A binder for this site on a nucleotidyltransferase from Actinomycetota had to meet two chemical demands at once. The surface combined leucine, valine and phenylalanine side chains, which favor burial, with charged groups and exposed backbone, which need polar partners when water is displaced. The target sequence was: MAARPDLRSIVERNRMEILDLVRRHRGRSIAVFGSVARGEATLDSDIDFLVEFESSTSLLDLVHLEAALAELLGVDVDVVSEGALLDRDAEIRNDAIKL

The starting design was a helical minibinder of 75 residues: MTEEDMEEIGANPELRAQMFQAMNIAVRLRRERKGLPEAAEIIEEYIRQMPAYKKDPRRRSLFDKAAEFLASRLQ

The two are predicted to dock like this:
């Protein structure tokens, strides 16, 4: 039975495909944060992902991963690099729910 | 900005790290819904203050392209 879609459900149903995309783009791990992680998202919300990239990852890898996730999930996506977080971004780690 | 440009950025570890930080800043500015002219100015100033930019001014054209690329992501 198809559940009423919400963004958290969309992410969970596609968990394995998301992890595969991350691996293909030199990511080591991926988590959701922001409104989706807090359970506050609407279907108009972006999905915010926090990704730990390998040191060899290019800017193209990030851009392509972002586009691929958006295409897979049918919603706008932002990718934030875990290794490039600034001090003011500390709350992102607190919100993050690893896949 | 071309794939060659992104590869050139990636070949310099300091520049790569600073560009990833700039990309995170752009996401934050979009999430905060800052007005585009103001957000673009913040990104452009960040690029101009990057140590990697100051160390290698021969790459000014590359940094101008990077600033334009990051500004476009604010939309």
């Amino acid at each position: 039975m198809a559940a009423r879609p919400d963004l958290r459900s969309i992410v969970e149903r596609n968990r394995m495909e998301i992890l595969d995309l991350v691996r293909r783009h030199r990511g080591r791990s991926i988590a959701v944060f922001g409104s989706v992680a807090r359970g506050e998202a609407t279907l108009d919300s972006d999905i915010d992902f926090l990704v730990e990239f390998e040191s060899s990852t290019s800017l193209l890898d990030l851009v392509h991963l972002e586009a691929a996730l958006a295409e897979l999930l049918g919603v706008d996506v932002d990718v934030v690099s875990e290794g490039a977080l600034l001090d003011r971004d500390a709350e992102i780690r607190n919100d993050a729910i690893k896949l | 900005m071309t794939e060659e440009d992104m590869e050139e950025i990636g070949a310099n570890p300091e520049l790569r790290a600073q560009m990833f930080q700039a990309m995170n800043i752009a996401v934050r500015l979009r999430r905060e819904r800052k007005g585009l002219p103001e957000a673009a100015e913040i990104i452009e100033e960040y690029i101009r203050q990057m140590p990697a930019y100051k160390k290698d001014p021969r790459r000014r054209s590359l940094f101008d392209k990077a600033a334009e690329f990051l500004a476009s992501r604010l939309q």

All structures and changes in binding described here were predicted by computation, and none was observed experimentally. Each candidate carried replacements made in the template, meaning the best design up to that point.

Initially, the binder's first helix lay against target Leu59 and Leu60. Its second helix crossed the site, setting Phe20 among target Phe53, Leu59 and Leu62, hydrogen bonding to backbone through Arg16 and Asn24, and ending in a cluster of charged residues. From the fifth helix, Arg73 paired with target Glu66.

The first candidate combined M23S and E32K in the second helix, and it ranked worse than the template. Binder Met23 had grazed target Leu59, Leu62 and Val63, whereas serine reached only the leucines. Lys32 gave up the salt bridge from Glu32 to target Arg88, and binder Ile9 and Met19 lost their packing against target Leu59. New contacts elsewhere apparently did not offset the reduced hydrophobic cover and the reversed charge.

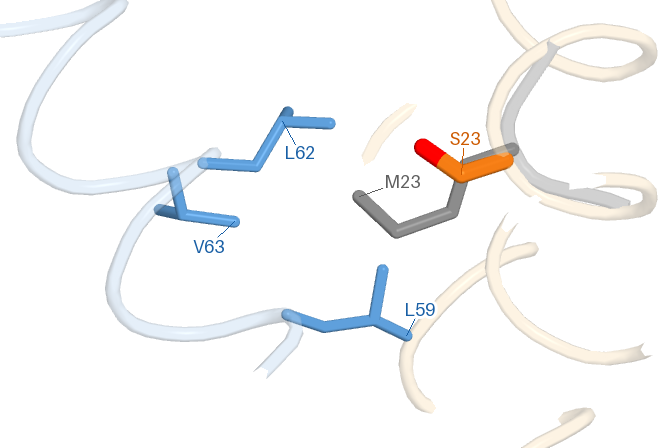
M23S beside target Leu59, Leu62 and Val63, with the old side chain in gray, the new one in orange and target residues in blue. Throughout, dashed lines are the polar contacts of just the one model drawn; a bond that most other predictions lack is treated as absent in the text.

R16M with Q21E, in the same helix, gave a poorer predicted binder. Binder Arg16 had hydrogen bonded to the backbone of target Glu54, Ser55 and Thr57. Methionine, whose side chain cannot donate such bonds, rested against target Ser58 and Leu59 instead. Glu21 kept the glutamine's contacts with target Ala84 and Leu86, so the lost hydrogen bonds were the more evident cost, although the added charge could also have mattered.

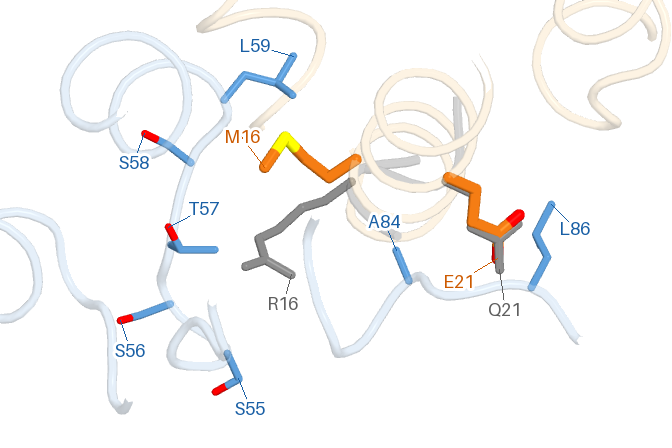
R16M and Q21E with target Ser55 through Leu59, Ala84 and Leu86.

With R31V and E32Q, at the end of the second helix, the design ranked far worse. In the template, Arg31 formed a salt bridge with target Asp48, despite lying near target Arg38, and Glu32 paired with target Arg88. The candidate could not be placed reliably on the target, plausibly because both ion pairs had been removed together.

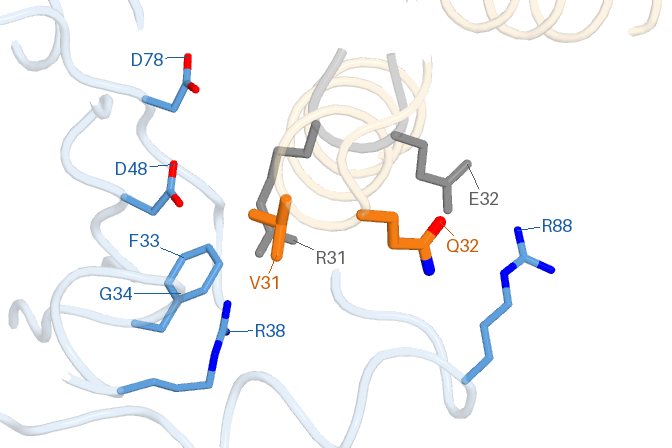
R31V and E32Q near target Phe33, Arg38, Asp48 and Arg88.

The pairing of R30E with E32Q was a far poorer predicted binder. Binder Arg30 had paired with target Asp78, so glutamate would have set one acid against another, while Gln32 again removed the charge facing target Arg88. No dependable binding arrangement emerged, leaving repulsion as an inference and the share of each replacement unknown.

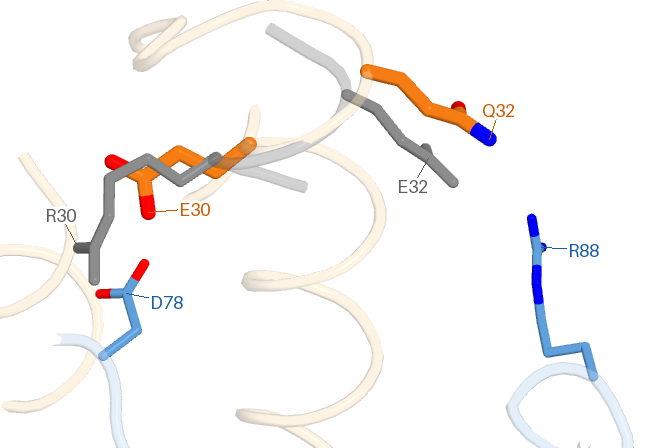
R30E and E32Q near target Asp78 and Arg88, with the candidate laid onto the template's pose.

Introducing M23D and R28P into the second helix made the design rank worse. Binder Asp23 lay against target Leu59, bringing a charge to the nonpolar surface that methionine had skimmed. Pro28 kept neither the arginine's packing against target Arg88 nor its salt bridge with target Asp89, and proline tends to disrupt a helix. Binder Ile9 and Met19 also lost contact with target Leu59. Either replacement could have been responsible.

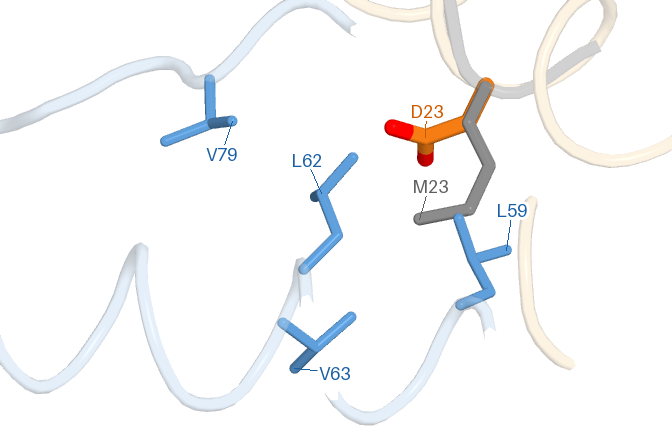
M23D among target Leu59, Leu62, Val63 and Val79.

V27A and R30K, about a turn apart in the second helix, produced a better predicted binder. Binder Val27 had rested on target Asp78 and Val80, while alanine only brushed Val80. Lys30 retained the salt bridge to target Asp78, packed against that residue and added a bridge to target Asp46. Nearby, binder Arg31 exchanged its salt bridge with target Asp48 for packing. The smaller alanine may have given lysine room to engage both acids, though the replacements were not tested separately. This candidate became the template.

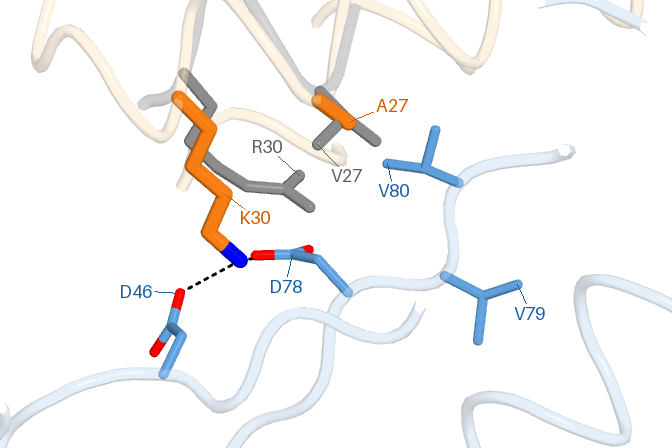
V27A and R30K with target Asp46, Asp78, Val79 and Val80.

A candidate bearing I9S in the first helix and R16K in the second ranked far worse. Binder Ile9 had packed against target Leu59, and serine hydrogen bonded to that residue's backbone instead. Lys16 preserved the arginine's bonds to the backbone of target Ser55 and Thr57 and made further contact with Thr57. The contacts did not readily explain so large a decline, although losing nonpolar cover over the leucine was one possible cause.

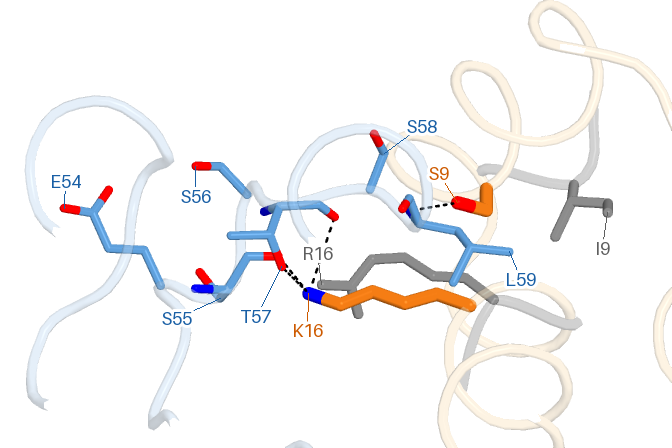
I9S and R16K along target Glu54 through Leu59.

N24E in the second helix, together with R73Q in the fifth, yielded a far poorer predicted binder. Binder Asn24 had fitted against target Val80 and Ala84 while hydrogen bonding to the backbone of Ser81 and Ala84. Glutamate is longer, charged and lacks the amide's donor group, so it probably suited this niche badly. Gln73 also removed the charge that had paired with target Glu66. The modelled complex was too uncertain to reveal new contacts.

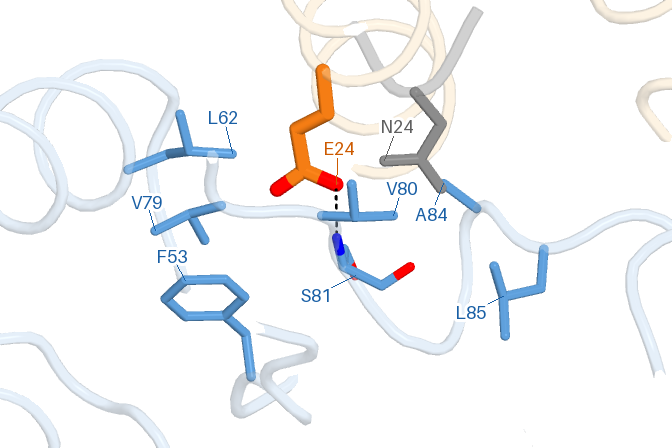
N24E with surrounding target residues, including Val80, Ser81 and Ala84.

When Q21V and K30H were made in the second helix, the design ranked worse. Binder Val21 maintained the packing against target Ala84 and Leu86. His30 still reached target Asp46 and Asp78, but through hydrogen bonds in place of salt bridges, and binder Arg28 lost its bridge to target Asp89. A mostly neutral histidine was probably a weaker match than lysine for two neighboring carboxylates.

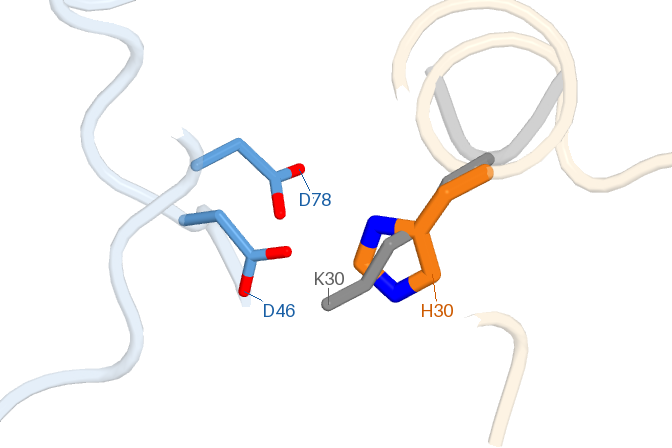
K30H beside target Asp46 and Asp78.

The candidate with M6L and G10S, both in the first helix, ranked better. Binder Leu6 touched target Leu59 as well as Leu60, whereas the template's methionine met only Leu60. Gly10 had made no lasting contact, but Ser10 lay against target Ser58 and hydrogen bonded to the backbone of Leu59. Binder Glu3 also gained a hydrogen bond to target His64, and binder Glu7 packed against target Leu60. The whole helix appeared better seated, and both replacements were carried forward.

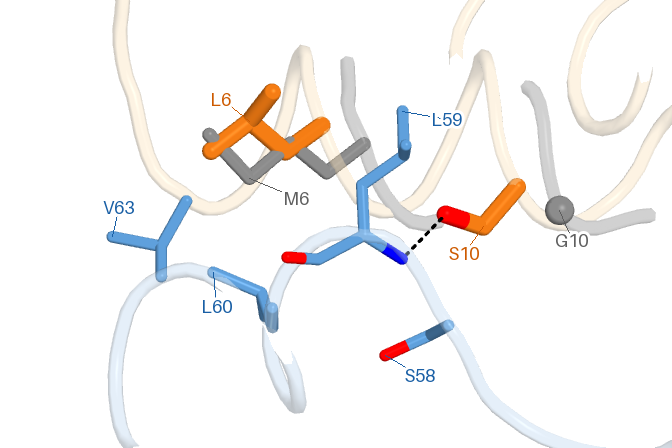
M6L and G10S with target Ser58, Leu59, Leu60 and Val63.

R28K and R73K, in the second and fifth helices, made a poorer predicted binder. The lysines preserved the salt bridges to target Asp89 and Glu66, respectively. Packing from binder position 28 shifted from target Arg88 to Asp89, and binder Gln21 lost contact with target Leu86, while binder Phe20 regained contact with target Thr57. These modest shifts offered no clear explanation, but conserving charge had evidently not been enough.

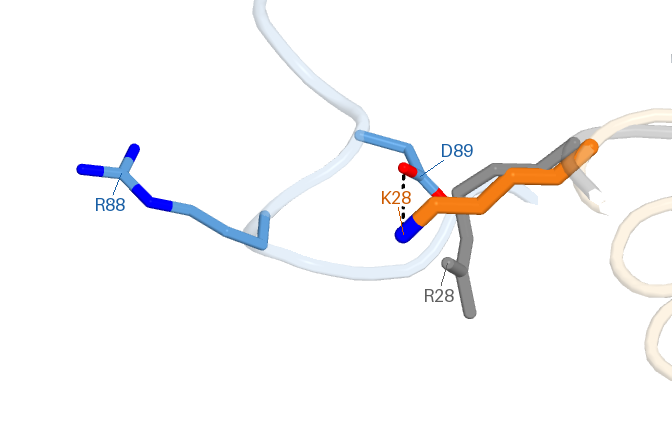
R28K beside target Arg88 and Asp89.

Combining I25L with R28K in the second helix left the ranking about the same. Binder Leu25 lacked the isoleucine's contact with target Leu86, which binder Gln21 also lost, while Lys28 kept the bridge to target Asp89. Packing on that leucine therefore seemed dispensable here. The tolerance of Lys28 also pointed tentatively to R73K as the liability in the preceding candidate. The template was retained.

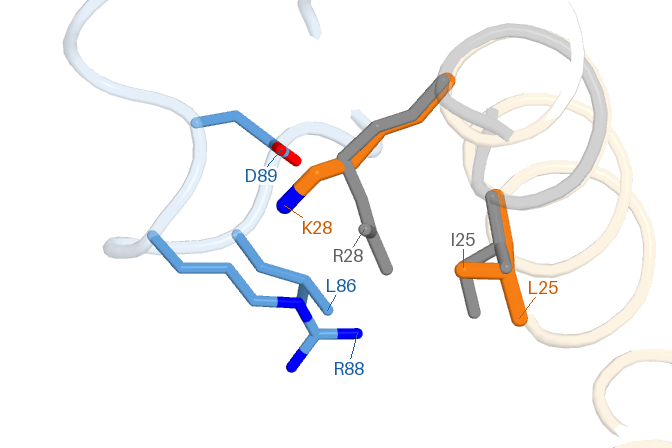
I25L and R28K with target Leu86, Arg88 and Asp89.

M23I in the second helix and K34T in the following loop gave a better predicted binder. Binder Ile23 packed against target Leu62, as methionine had, and neither residue at binder position 34 made a persistent contact. The visible gain lay at binder Phe20, which added contacts with target Phe53 and Thr57. The more rigid, branched isoleucine may have helped to settle this neighboring ring, although an effect of the loop replacement could not be excluded. Both entered the template.

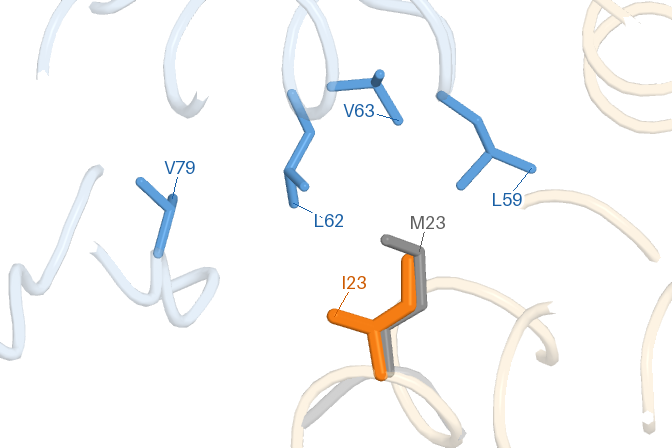
M23I among target Leu59, Leu62, Val63 and Val79.

With R16K in the second helix and F69Y in the fifth, predicted binding was essentially unchanged. In this template Arg16 only skimmed target Ser55, Thr57 and Ser58, whereas lysine hydrogen bonded to the backbone of Ser55 and Thr57. Binder Tyr69 touched target Val63 more lightly than phenylalanine had. A gain and a loss may have cancelled, or both may have been minor, and neither replacement was kept.

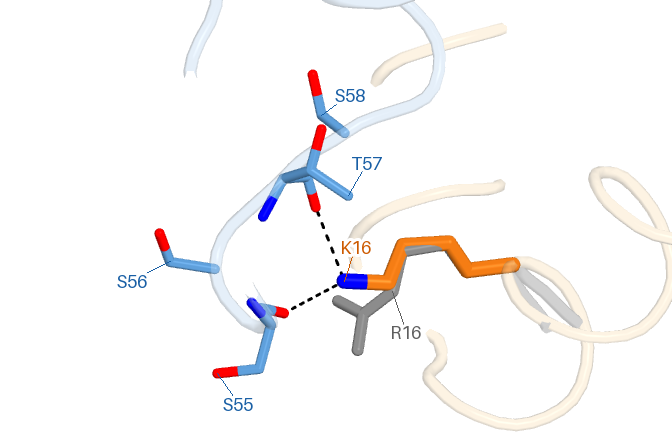
R16K along target Ser55 through Ser58.

R16K and R28K, both in the second helix, ranked about level with the template. Binder Lys16 again bonded to the backbone of target Ser55 and Thr57, and Lys28 held the salt bridge to target Asp89 while remaining near the like charge of Arg88. Either basic residue thus appeared acceptable at both positions, which cast more suspicion on I9S for the earlier large decline, albeit in a different background. The template stayed as it was.

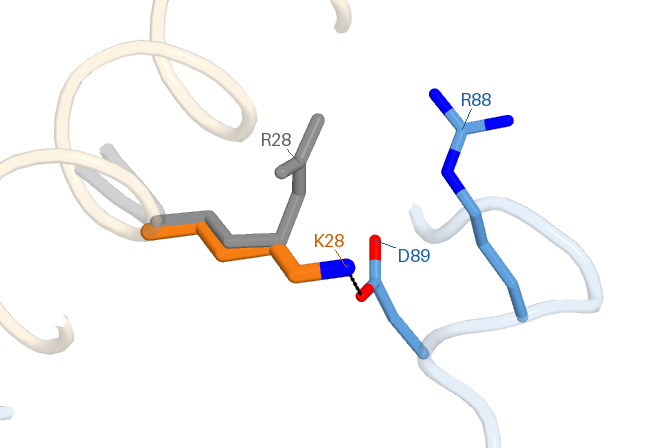
R28K next to target Arg88 and Asp89.

The candidate carrying E32M in the second helix and F69P in the fifth ranked far worse. Binder Glu32 had by now only a marginal contact with target Arg88, while Phe69 rested on target Val63. No trustworthy placement was obtained for the candidate. Proline could have both removed that packing and distorted the fifth helix, but a cost from methionine remained possible.

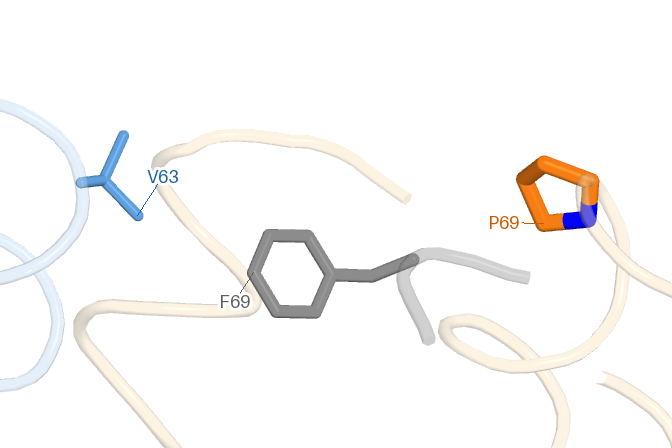
F69P near target Val63, with the candidate laid onto the template's pose.

R31Y and F69L, in the same two helices, resulted in a far poorer predicted binder. Binder Arg31 had lain against target Phe33 and Asp48, but tyrosine met a different patch, target Glu91, Ile92 and Asp95, and hydrogen bonded to Asp95. Leu69 lost the phenylalanine's contact with target Val63. Despite some gains elsewhere, binder Phe20 parted from target Phe53 and Thr57, suggesting a shift in the binder's position that loosened the central packing.

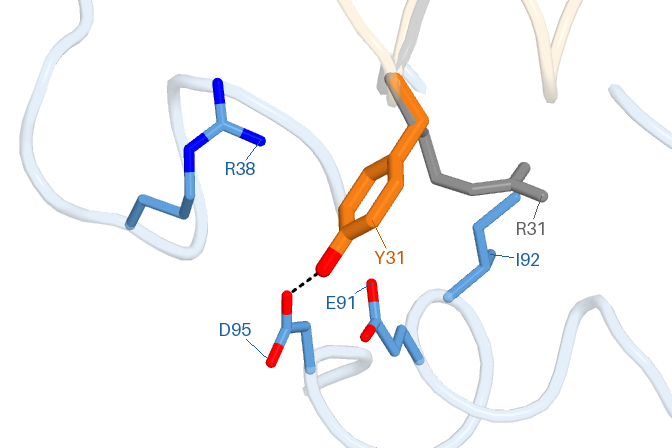
R31Y with target Arg38, Glu91, Ile92 and Asp95, with the old binder laid onto the new pose.

The best design overall carried M6L, G10S, M23I, V27A, R30K and K34T. It ranked far better than the starting design, and its interface was predicted with confidence. Its sequence was: MTEEDLEEISANPELRAQMFQAINIAARLKRERTGLPEAAEIIEEYIRQMPAYKKDPRRRSLFDKAAEFLASRLQ

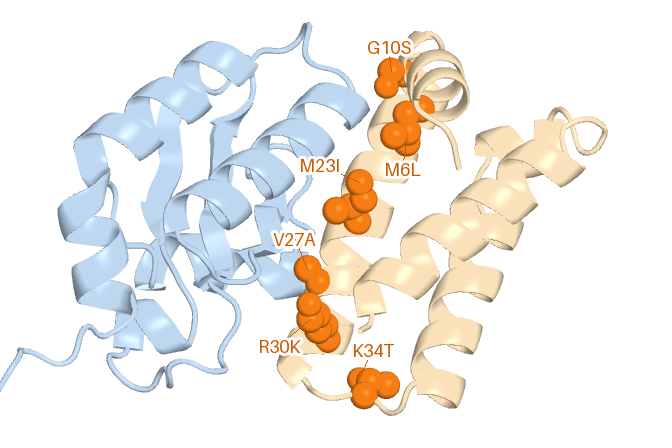
The whole final complex, with the target in pale blue, the binder in pale orange and side chains that differ from the start as orange spheres.

Taken together, the predictions favored a hydrophobic center bordered by well-matched polar groups, though paired replacements left individual contributions uncertain. Binder Leu6, Ile9 and Met19 covered the target's Leu59 and Leu60 patch, and Ile23 met target Leu62. Aromatic Phe20, which was never varied, lay among target Phe53, Leu59 and Leu62, while Phe69 covered target Val63. Small polar side chains, Ser10 and Asn24, supplied hydrogen bonds to exposed target backbone.

Around this center, the predictions favored positive charge facing the target's acids: lysine at binder position 30, accompanied by a small residue at 27, for Asp46 and Asp78; arginine at 31 near Asp48; either basic residue at 28 for Asp89; and probably arginine at 73 for Glu66. Binder position 16 accepted arginine or lysine beside the target's loop backbone. The changes to avoid were those found in poorer predicted binders: polar residues at binder positions 9 or 23, an acid at 24, loss or reversal of charge at 30 through 32, and proline within the contacting helices.